Student: The target is a bacterial protein of the WXG100 family, associated with type VII secretion. The site is a helical surface, and the binder is an antibody Fv.

Target: MSQAIVDPAELRRFANNLRKFNQELEERMGALSAQLHALSATWRDQEHKKFVEDFEEQTKAIARYVESTNDHAPFLLRKADRIDEYLQQR

Starting Fv: VH: QVELVQSGAEVKKPGESLKISCKGSGYIFSNYYIGWVRQAPGKGLEWMGIIHELLGELRYSPSFQGQVTISADKSISTAYLQWSSLKASDTAMYYCARSTRLVKPTNLKYWGQGTLVTVSS VL: DIALTQPASVSGSPGQSITISCTGTSSPEFELEELSWYQQHPGKAPKLMIYRVDKRNSGVSNRFSGSKSGNTASLTISGLQAEDEADYYCSSTALSTKVLVFGGGTKLTVL

In silico complex, binder last:
């Protein structure tokens, strides 16, 4: 193997896919949250209360995941840029 | 329908305290950022700070750090902006706004109607 | 200083296209991929027009479009109409400090 440097195009492709995945996950959680809110108009028993509590914990976990991974895409893009700069100087 | 309804206009004297409110409805209040935005008469928009109850996040713009207190009470779906001692320079329109994002305070789609605060002797 | 710089005013005639710029400092950098544009008529709350550089908020006319190049974002209004006369603000976040910023605002006059 003569390659010791990761392909910057592959890094950019992955970074973009990660960004899109994070955004879609965030949007889908928001949509589910809106649907759950709408259900509370007619579903108000003790099982609903427990479900909402569990759903909020799951929402928090996913929101924290998205928050913590949002920095990965810019990092990968900066790495790809540095590799391009190195390769263009050769 | 997502709505943000703010408390009414206030006329105050320098040195008085004030707490204004922003009540959200039509969504799960704790899931989104609420931001406070100031607009002095004839001036532009200024970010004051943001709160996100689910994530436990509270951030102030540097020029407002220590000048105001931002808080919220999810049990009544209400965010607050509070001064311990008003100054004449606090005369402005104050807006609350909600992001459409779970994890970023941007995309302020929903705005309150504004609370005019007038501080004069 | 952390700043988003906009022209103080722009003007155009009905039917023309105009562009409002919003330039961030390069140190610190802004997260321009999350830049938003707001329209404000006198006495009213701001209205979200464009988010994430080029996405129109629901109900916003396709006459409004956004773009970016380098440290500059642009709002373009085609087919200018009298109701477009308003103040326009960009907003974004400084990457390193997470400080939220509005641009200084641009008064659009329709002649």
């Amino acid at each position: 193997m003569s390659q010791a440097i990761v392909d910057p195009a592959e890094l950019r492709r992955f970074a973009n896919n990660l960004r899109k995945f994070n955004q879609e996950l965030e949007e889908r959680m928001g949509a589910l949250s809106a649907q759950l809110h709408a259900l509370s108009a007619t579903w108000r028993d003790q099982e609903h209360k427990k479900f909402v509590e569990d759903f909020e914990e799951q929402t928090k976990a996913i929101a924290r995941y998205v928050e913590s991974t949002n920095d990965h895409a810019p990092f990968l893009l900066r790495k790809a840029d540095r590799i391009d700069e190195y390769l263009q100087q050769r | 329908q997502v709505e943000l309804v703010q408390s009414g206009a206030e006329v105050k004297k320098p040195g008085e305290s004030l707490k204004i409110s922003c009540k959200g409805s039509g969504y799960i209040f704790s899931n989104y950022y609420i931001g406070w935005v100031r607009q002095a008469p004839g001036k532009g928009l200024e970010w004051m700070g943001i709160i996100h109850e689910l994530l436990g996040e509270l951030r102030y713009s540097p020029s407002f750090q220590g000048q105001v207190t931002i808080s919220a009470d999810k049990s009544i779906s209400t965010a607050y902006l509070q001064w311990s001692s008003l100054k004449a320079s606090d005369t402005a329109m104050y807006y609350c706004a909600r992001s459409t994002r779970l994890v970023k305070p941007t995309n302020l789609k929903y705005w309150g109607q504004g609370t005019l605060v007038t501080v004069s002797s | 200083d952390i700043a988003l710089t906009q022209p103080a005013s722009v003007s155009g005639s009905p039917g023309q296209s105009i562009t409002i710029s919003c330039t961030g400092t390069s140190s610190p950098e802004f997260e321009l991929e999350e830049l938003s544009w707001y329209q404000q008529h006198p006495g009213k709350a701001p209205k979200l027009m464009i988010y994430r550089v080029d996405k129109r908020n629901s109900g916003v006319s396709n006459r409004f479009s956004g773009s970016k190049s380098g440290n500059t974002a642009s709002l373009t209004i085609s087919g200018l109409q009298a109701e477009d006369e308003a103040d326009y603000y960009c907003s974004s976040t400084a990457l390193s400090t997470k400080v939220l910023v509005f641009g200084g605002g641009t008064k659009l006059t329709v002649l």

How should I read the comparisons?

Tutor: Every structure and outcome here reflects a computed picture of the interface, not a measurement. H: and L: mark the binder's heavy and light chains, target residues have no prefix, and numbering is sequential along each chain. Each design is built on the best so far, the incumbent, and compared with it.

Student: H:S30 in CDR-H1 only grazes E56. What does H:S30N do?

Tutor: The calculation has no preference, so the incumbent stays. Asparagine also just brushes E56, suggesting that neither small polar side chain contributes much.

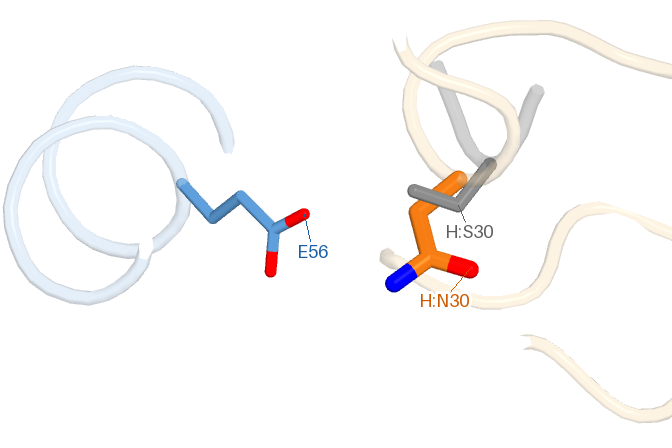
H:S30N beside E56, with the old side chain gray, the new one orange and the target blue. Throughout, dashed lines are the polar contacts of just the one model drawn; only those that persist from model to model count as bonds in the text.

Student: H:R101 in CDR-H3 lies against E26 and forms a salt bridge with it. What about H:R101A?

Tutor: Expected affinity is about the same, and arginine stays. Alanine hardly reaches E26, but new contacts, including H:L55 with K60 and H:L102 with G30, may offset the losses here and elsewhere.

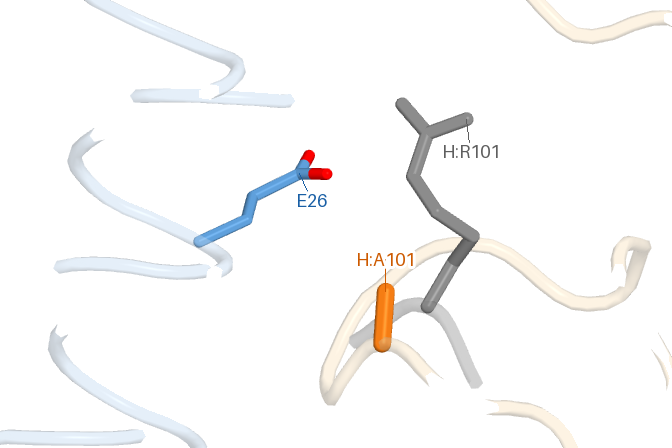
H:R101A beside target E26.

Student: H:L55 in CDR-H2 rests on A63 and R64, with a backbone hydrogen bond to R64. How does H:L55H fare?

Tutor: It is disfavored by the calculation. The binder cannot be placed reliably, so I can only infer that a polar ring suits this spot less than leucine does.

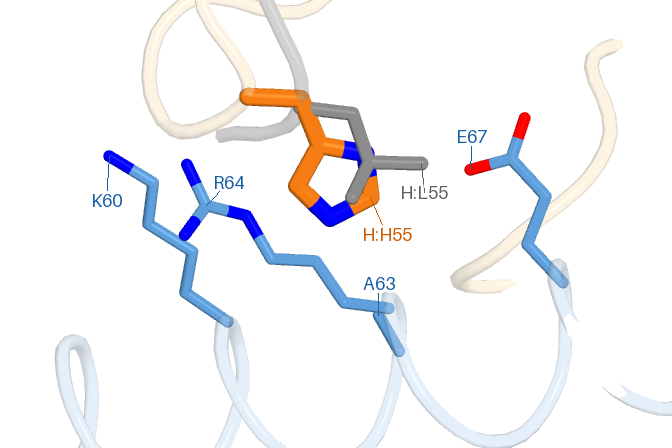
H:L55H with target K60, A63, R64 and E67.

Student: H:V103 in CDR-H3 contacts E26, A63 and V66, and its backbone hydrogen-bonds to E26. And H:V103L?

Tutor: Binding is about as likely, by the model, and valine stays. Leucine keeps those interactions while a few others shift, so there seems to be room for a slightly larger aliphatic group.

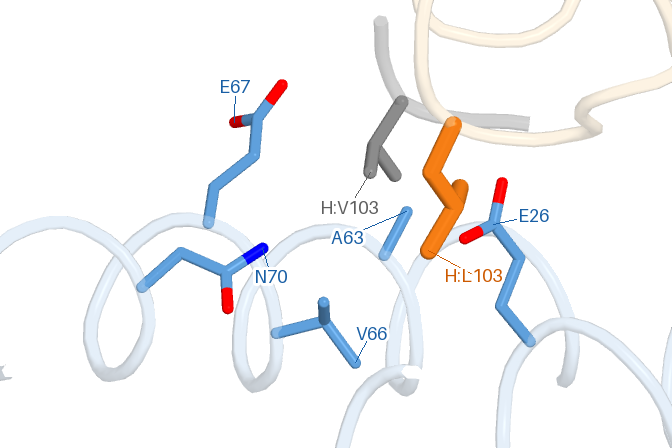
H:V103L among target E26, A63, V66, E67 and N70.

Student: Its neighbor H:L102 sits against E26 and M29, also with a backbone hydrogen bond to E26. What follows from H:L102N?

Tutor: That design is less likely to bind, by the model. No dependable arrangement emerges, but an amide is plausibly a poor partner for the nonpolar M29.

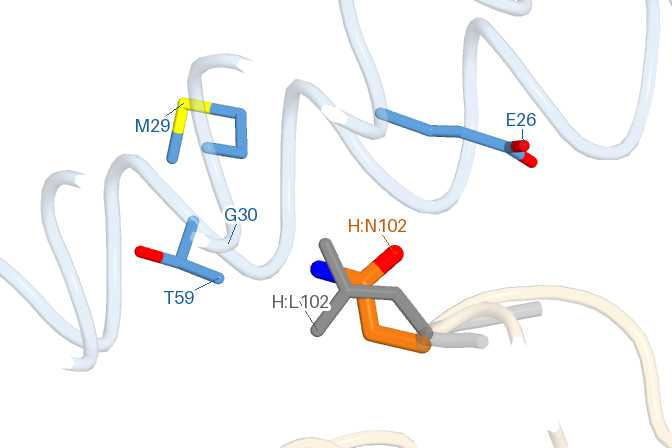
H:L102N with target E26, M29, G30 and T59.

Student: H:N31 in CDR-H1 hydrogen-bonds to S33. What happens with H:N31F?

Tutor: The edit is expected to enhance affinity, and this design becomes the incumbent. Phenylalanine lies against S33, F55, E56 and T59. Covering that patch with a broad hydrophobic ring probably outweighs one hydrogen bond that water could also supply.

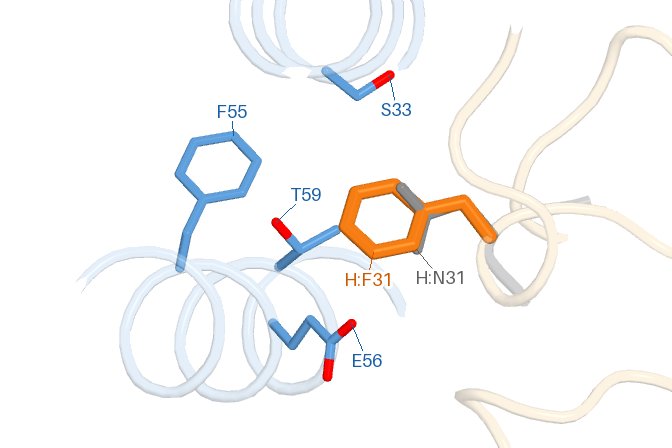
H:N31F among target S33, F55, E56 and T59.

Student: H:K104 in CDR-H3 just brushes N70. Does H:K104T matter?

Tutor: The calculation rates it level with the incumbent, so lysine stays. Threonine only skims E26 and N70. H:V103 gains contact with E26, and L:R52 with Q23, without evident benefit.

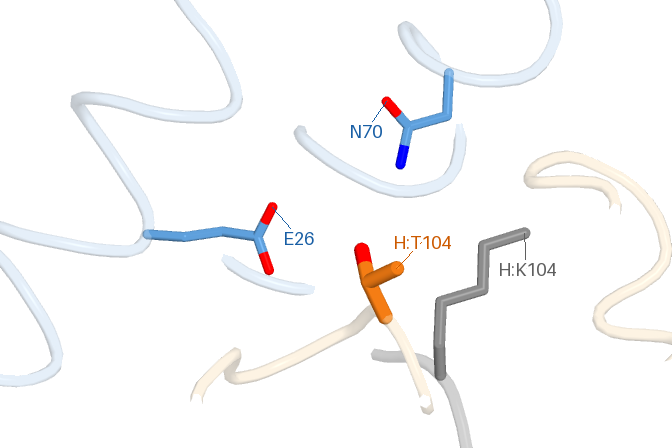
H:K104T near target E26 and N70.

Student: L:E33 in CDR-L1 has no consistent target contact. What about L:E33Y?

Tutor: Predicted affinity hardly moves, and the edit is left behind. Tyrosine merely grazes R19, probably too lightly to matter.

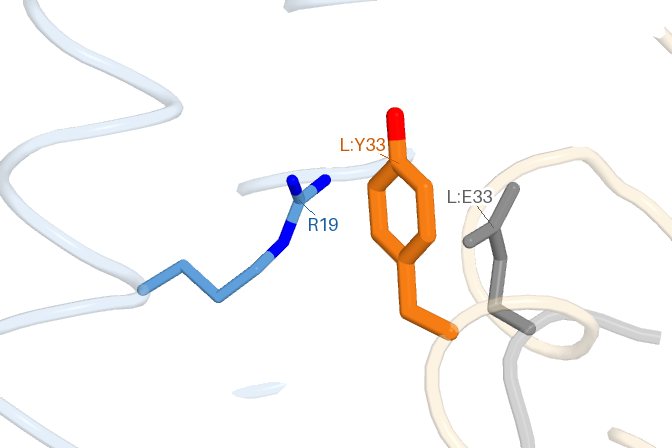
L:E33Y near target R19.

Student: Back at H:R101 and its salt bridge to E26, how does H:R101N compare?

Tutor: It is neither favored nor disfavored, so the incumbent holds. Asparagine scarcely meets E26, L:R52 gains contact with Q23, and H:L102 loses contact with M29. Together with alanine, this suggests the salt bridge is dispensable.

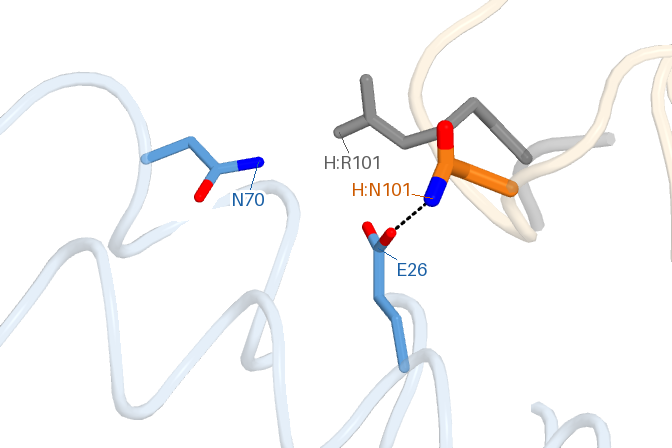
H:R101N with target E26 and N70.

Student: H:Y33 in CDR-H1 makes no lasting contact with the target. What does H:Y33R give?

Tutor: The calculation favors it, and it joins H:N31F in the incumbent. Arginine has no lasting contact either, so direct interactions don't explain the gain. The effect may be indirect: H:L55 gains packing with A63, H:V103 with E26, and H:K104 makes a backbone hydrogen bond to E26, while H:L54 and H:L102 lose some packing.

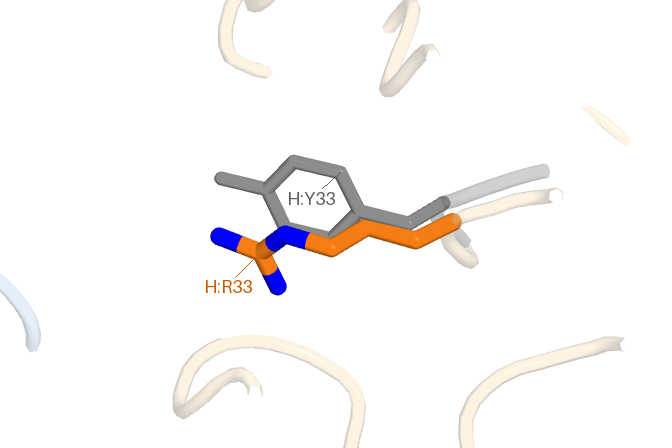
H:Y33R, with no target residue near enough to draw.

Student: H:L55 still rests on A63 and R64. What about H:L55W?

Tutor: Expect it to reduce affinity sharply. Tryptophan contacts A63, R64 and E67, but the backbone hydrogen bond to R64 is gone. Its bulky ring may keep the loop from seating well despite the extra contact.

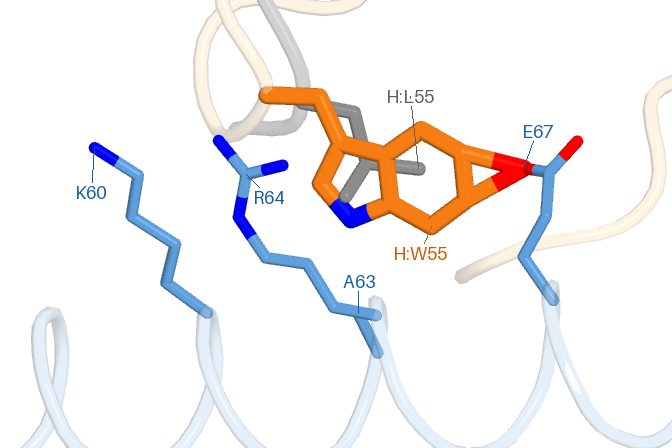
H:L55W with target K60, A63, R64 and E67.

Student: H:L102 now touches M29 and keeps its backbone bond to E26. How does H:L102G fare?

Tutor: By the model, it is far less likely to bind. Glycine retains the bond, but the binder shifts, and H:V103 loses its hold on E26 and A63. New salt bridges, H:R33 to E67 and H:K104 to D71, apparently cannot compensate. As with asparagine, the likely problem is losing a hydrophobic anchor.

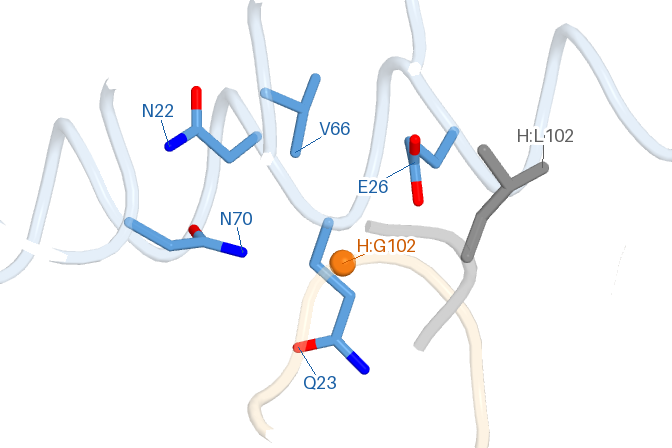
H:L102G, with the old binder overlaid on the new pose, near target N22, Q23, E26, V66 and N70.

Student: H:L54 in CDR-H2 lies against T59 and K60. And the isomer swap H:L54I?

Tutor: The calculation disfavors it. Isoleucine touches the same residues, so local contacts offer little explanation, though H:L102 loses its backbone bond to E26. Branching closer to the backbone may fit less comfortably.

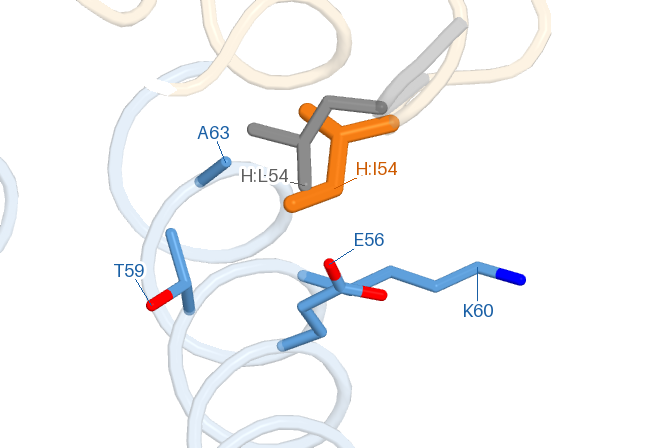
H:L54I with target E56, T59, K60 and A63.

Student: H:I28 in CDR-H1 leans on S33. What does H:I28T do?

Tutor: It is expected to reduce affinity. Threonine gives up S33 and only brushes H37, perhaps because it is too short and polar to cover that surface.

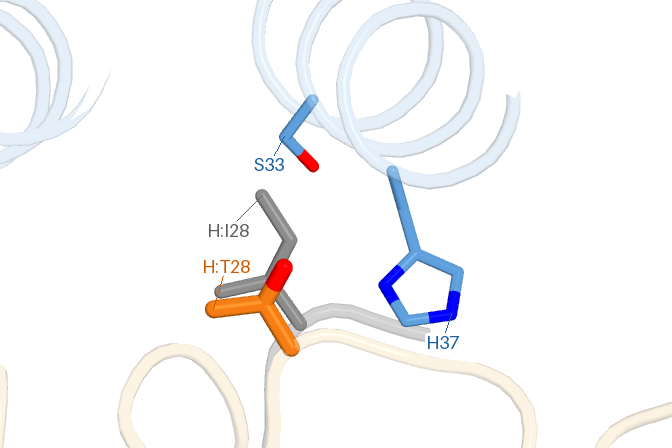
H:I28T near target S33 and H37.

Student: H:K104 now has a backbone hydrogen bond to E26. What does H:K104T do in this incumbent?

Tutor: Here it is favored by the calculation and carried forward. Threonine keeps that bond and adds hydrogen bonds to E26 and N70. H:I28 gains H37 and H:R101 gains Q23, although H:L102 loses its bond to E26. Only H:Y33R separates this background from the earlier one, so that edit may position the loop where a short hydroxyl side chain can reach its partners.

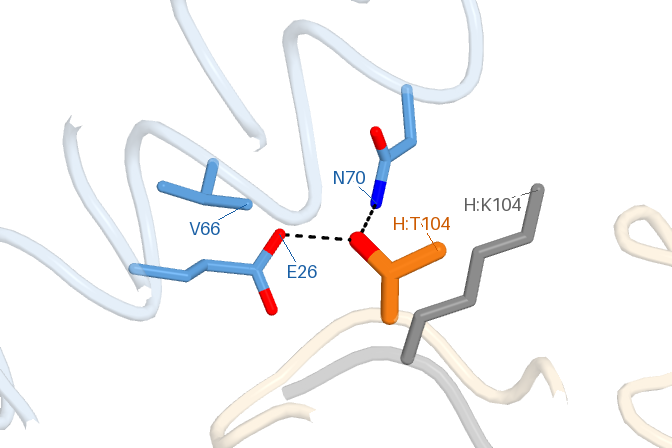
H:K104T with target E26, V66 and N70.

Student: H:V103 now nestles among E26, A63, V66 and E67, its backbone still bonded to E26. What about H:V103N?

Tutor: The calculation strongly disfavors it. Asparagine touches A63 and V66 and hydrogen-bonds to the A63 backbone, but loses E26. H:T104 also loses its backbone bond to E26 and its bond to N70. Since leucine is tolerated, polarity is a likelier cause than size.

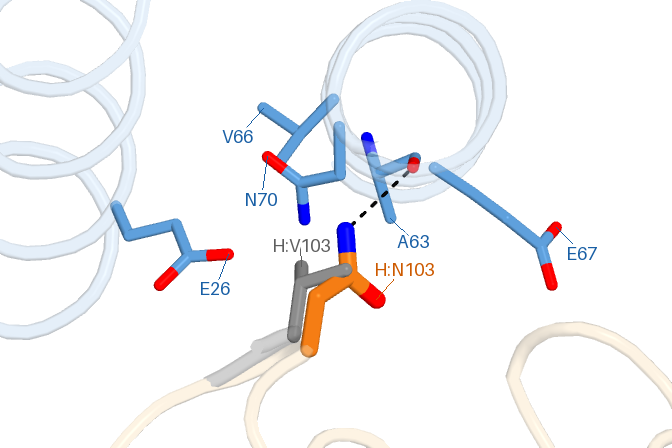
H:V103N among target E26, A63, V66, E67 and N70.

Student: L:E33 now grazes R19. How does L:E33Y compare in this setting?

Tutor: It is about as likely to bind as the incumbent, by the model, and is not kept. Tyrosine finds no stable contact, consistent with a peripheral position.

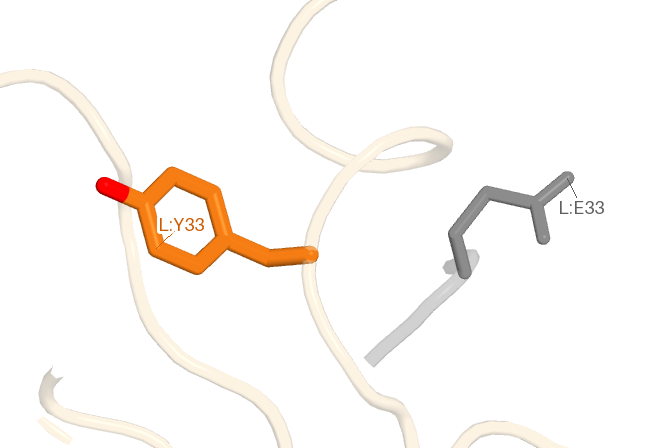
L:E33Y, with the old binder overlaid on the new pose and no target residue near enough to draw.

Student: And H:L55Y, replacing the leucine against A63 and R64?

Tutor: Binding becomes less likely, by the model. Tyrosine contacts A63, R64 and E67 and hydrogen-bonds to E67 and the A63 backbone. However, the backbone bond to R64 disappears, and H:I28 loses H37. With histidine and tryptophan also disfavored, flat rings seem to fit here less well than leucine.

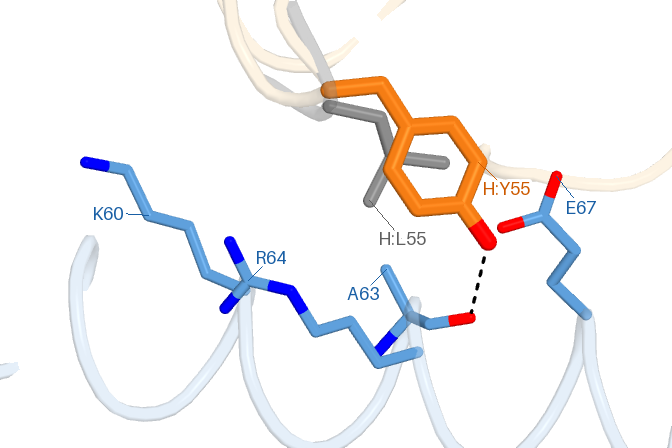
H:L55Y with target K60, A63, R64 and E67.

Student: Which design comes out best overall?

Tutor: The one carrying H:N31F/H:Y33R/H:K104T. The calculation favors it over the start by a wide margin, with moderate confidence in its predicted interface.

Final Fv: VH: QVELVQSGAEVKKPGESLKISCKGSGYIFSFYRIGWVRQAPGKGLEWMGIIHELLGELRYSPSFQGQVTISADKSISTAYLQWSSLKASDTAMYYCARSTRLVTPTNLKYWGQGTLVTVSS VL: DIALTQPASVSGSPGQSITISCTGTSSPEFELEELSWYQQHPGKAPKLMIYRVDKRNSGVSNRFSGSKSGNTASLTISGLQAEDEADYYCSSTALSTKVLVFGGGTKLTVL

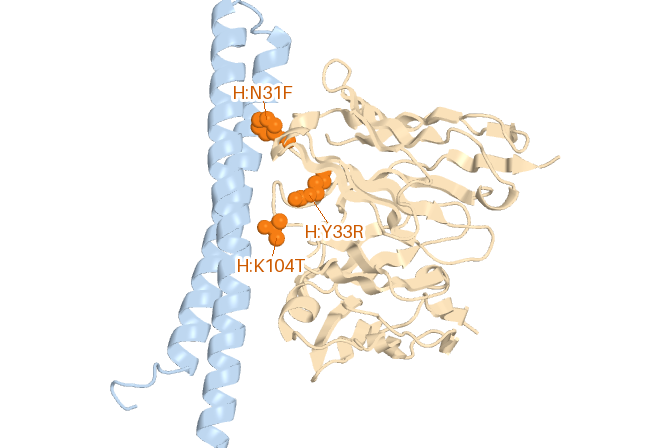
The whole final complex, with the target pale blue, the binder pale orange and side chains that differ from the start as orange spheres.

Student: What does this target want from a binder?

Tutor: The predictions favor hydrophobic packing from all three heavy-chain loops. In CDR-H1, that means an aromatic H:F31 against S33, F55, E56 and T59, with H:I28 beside S33 and H37. In CDR-H2, it means leucines, H:L54 on T59 and K60 and H:L55 on A63 and R64. In CDR-H3, it means H:L102 on M29 and an aliphatic residue such as H:V103 against A63 and V66. They also favor H:T104 hydrogen-bonding to E26 and N70 when H:R33 is present.

H:S30, H:R101 and L:E33 tolerate the replacements tried. The predictions argue against rings in place of H:L55, isoleucine for H:L54, small polar replacements for H:I28, H:L102 or H:V103, and glycine for H:L102. Added hydrogen bonds or salt bridges do not appear to make up for disturbing that nonpolar fit.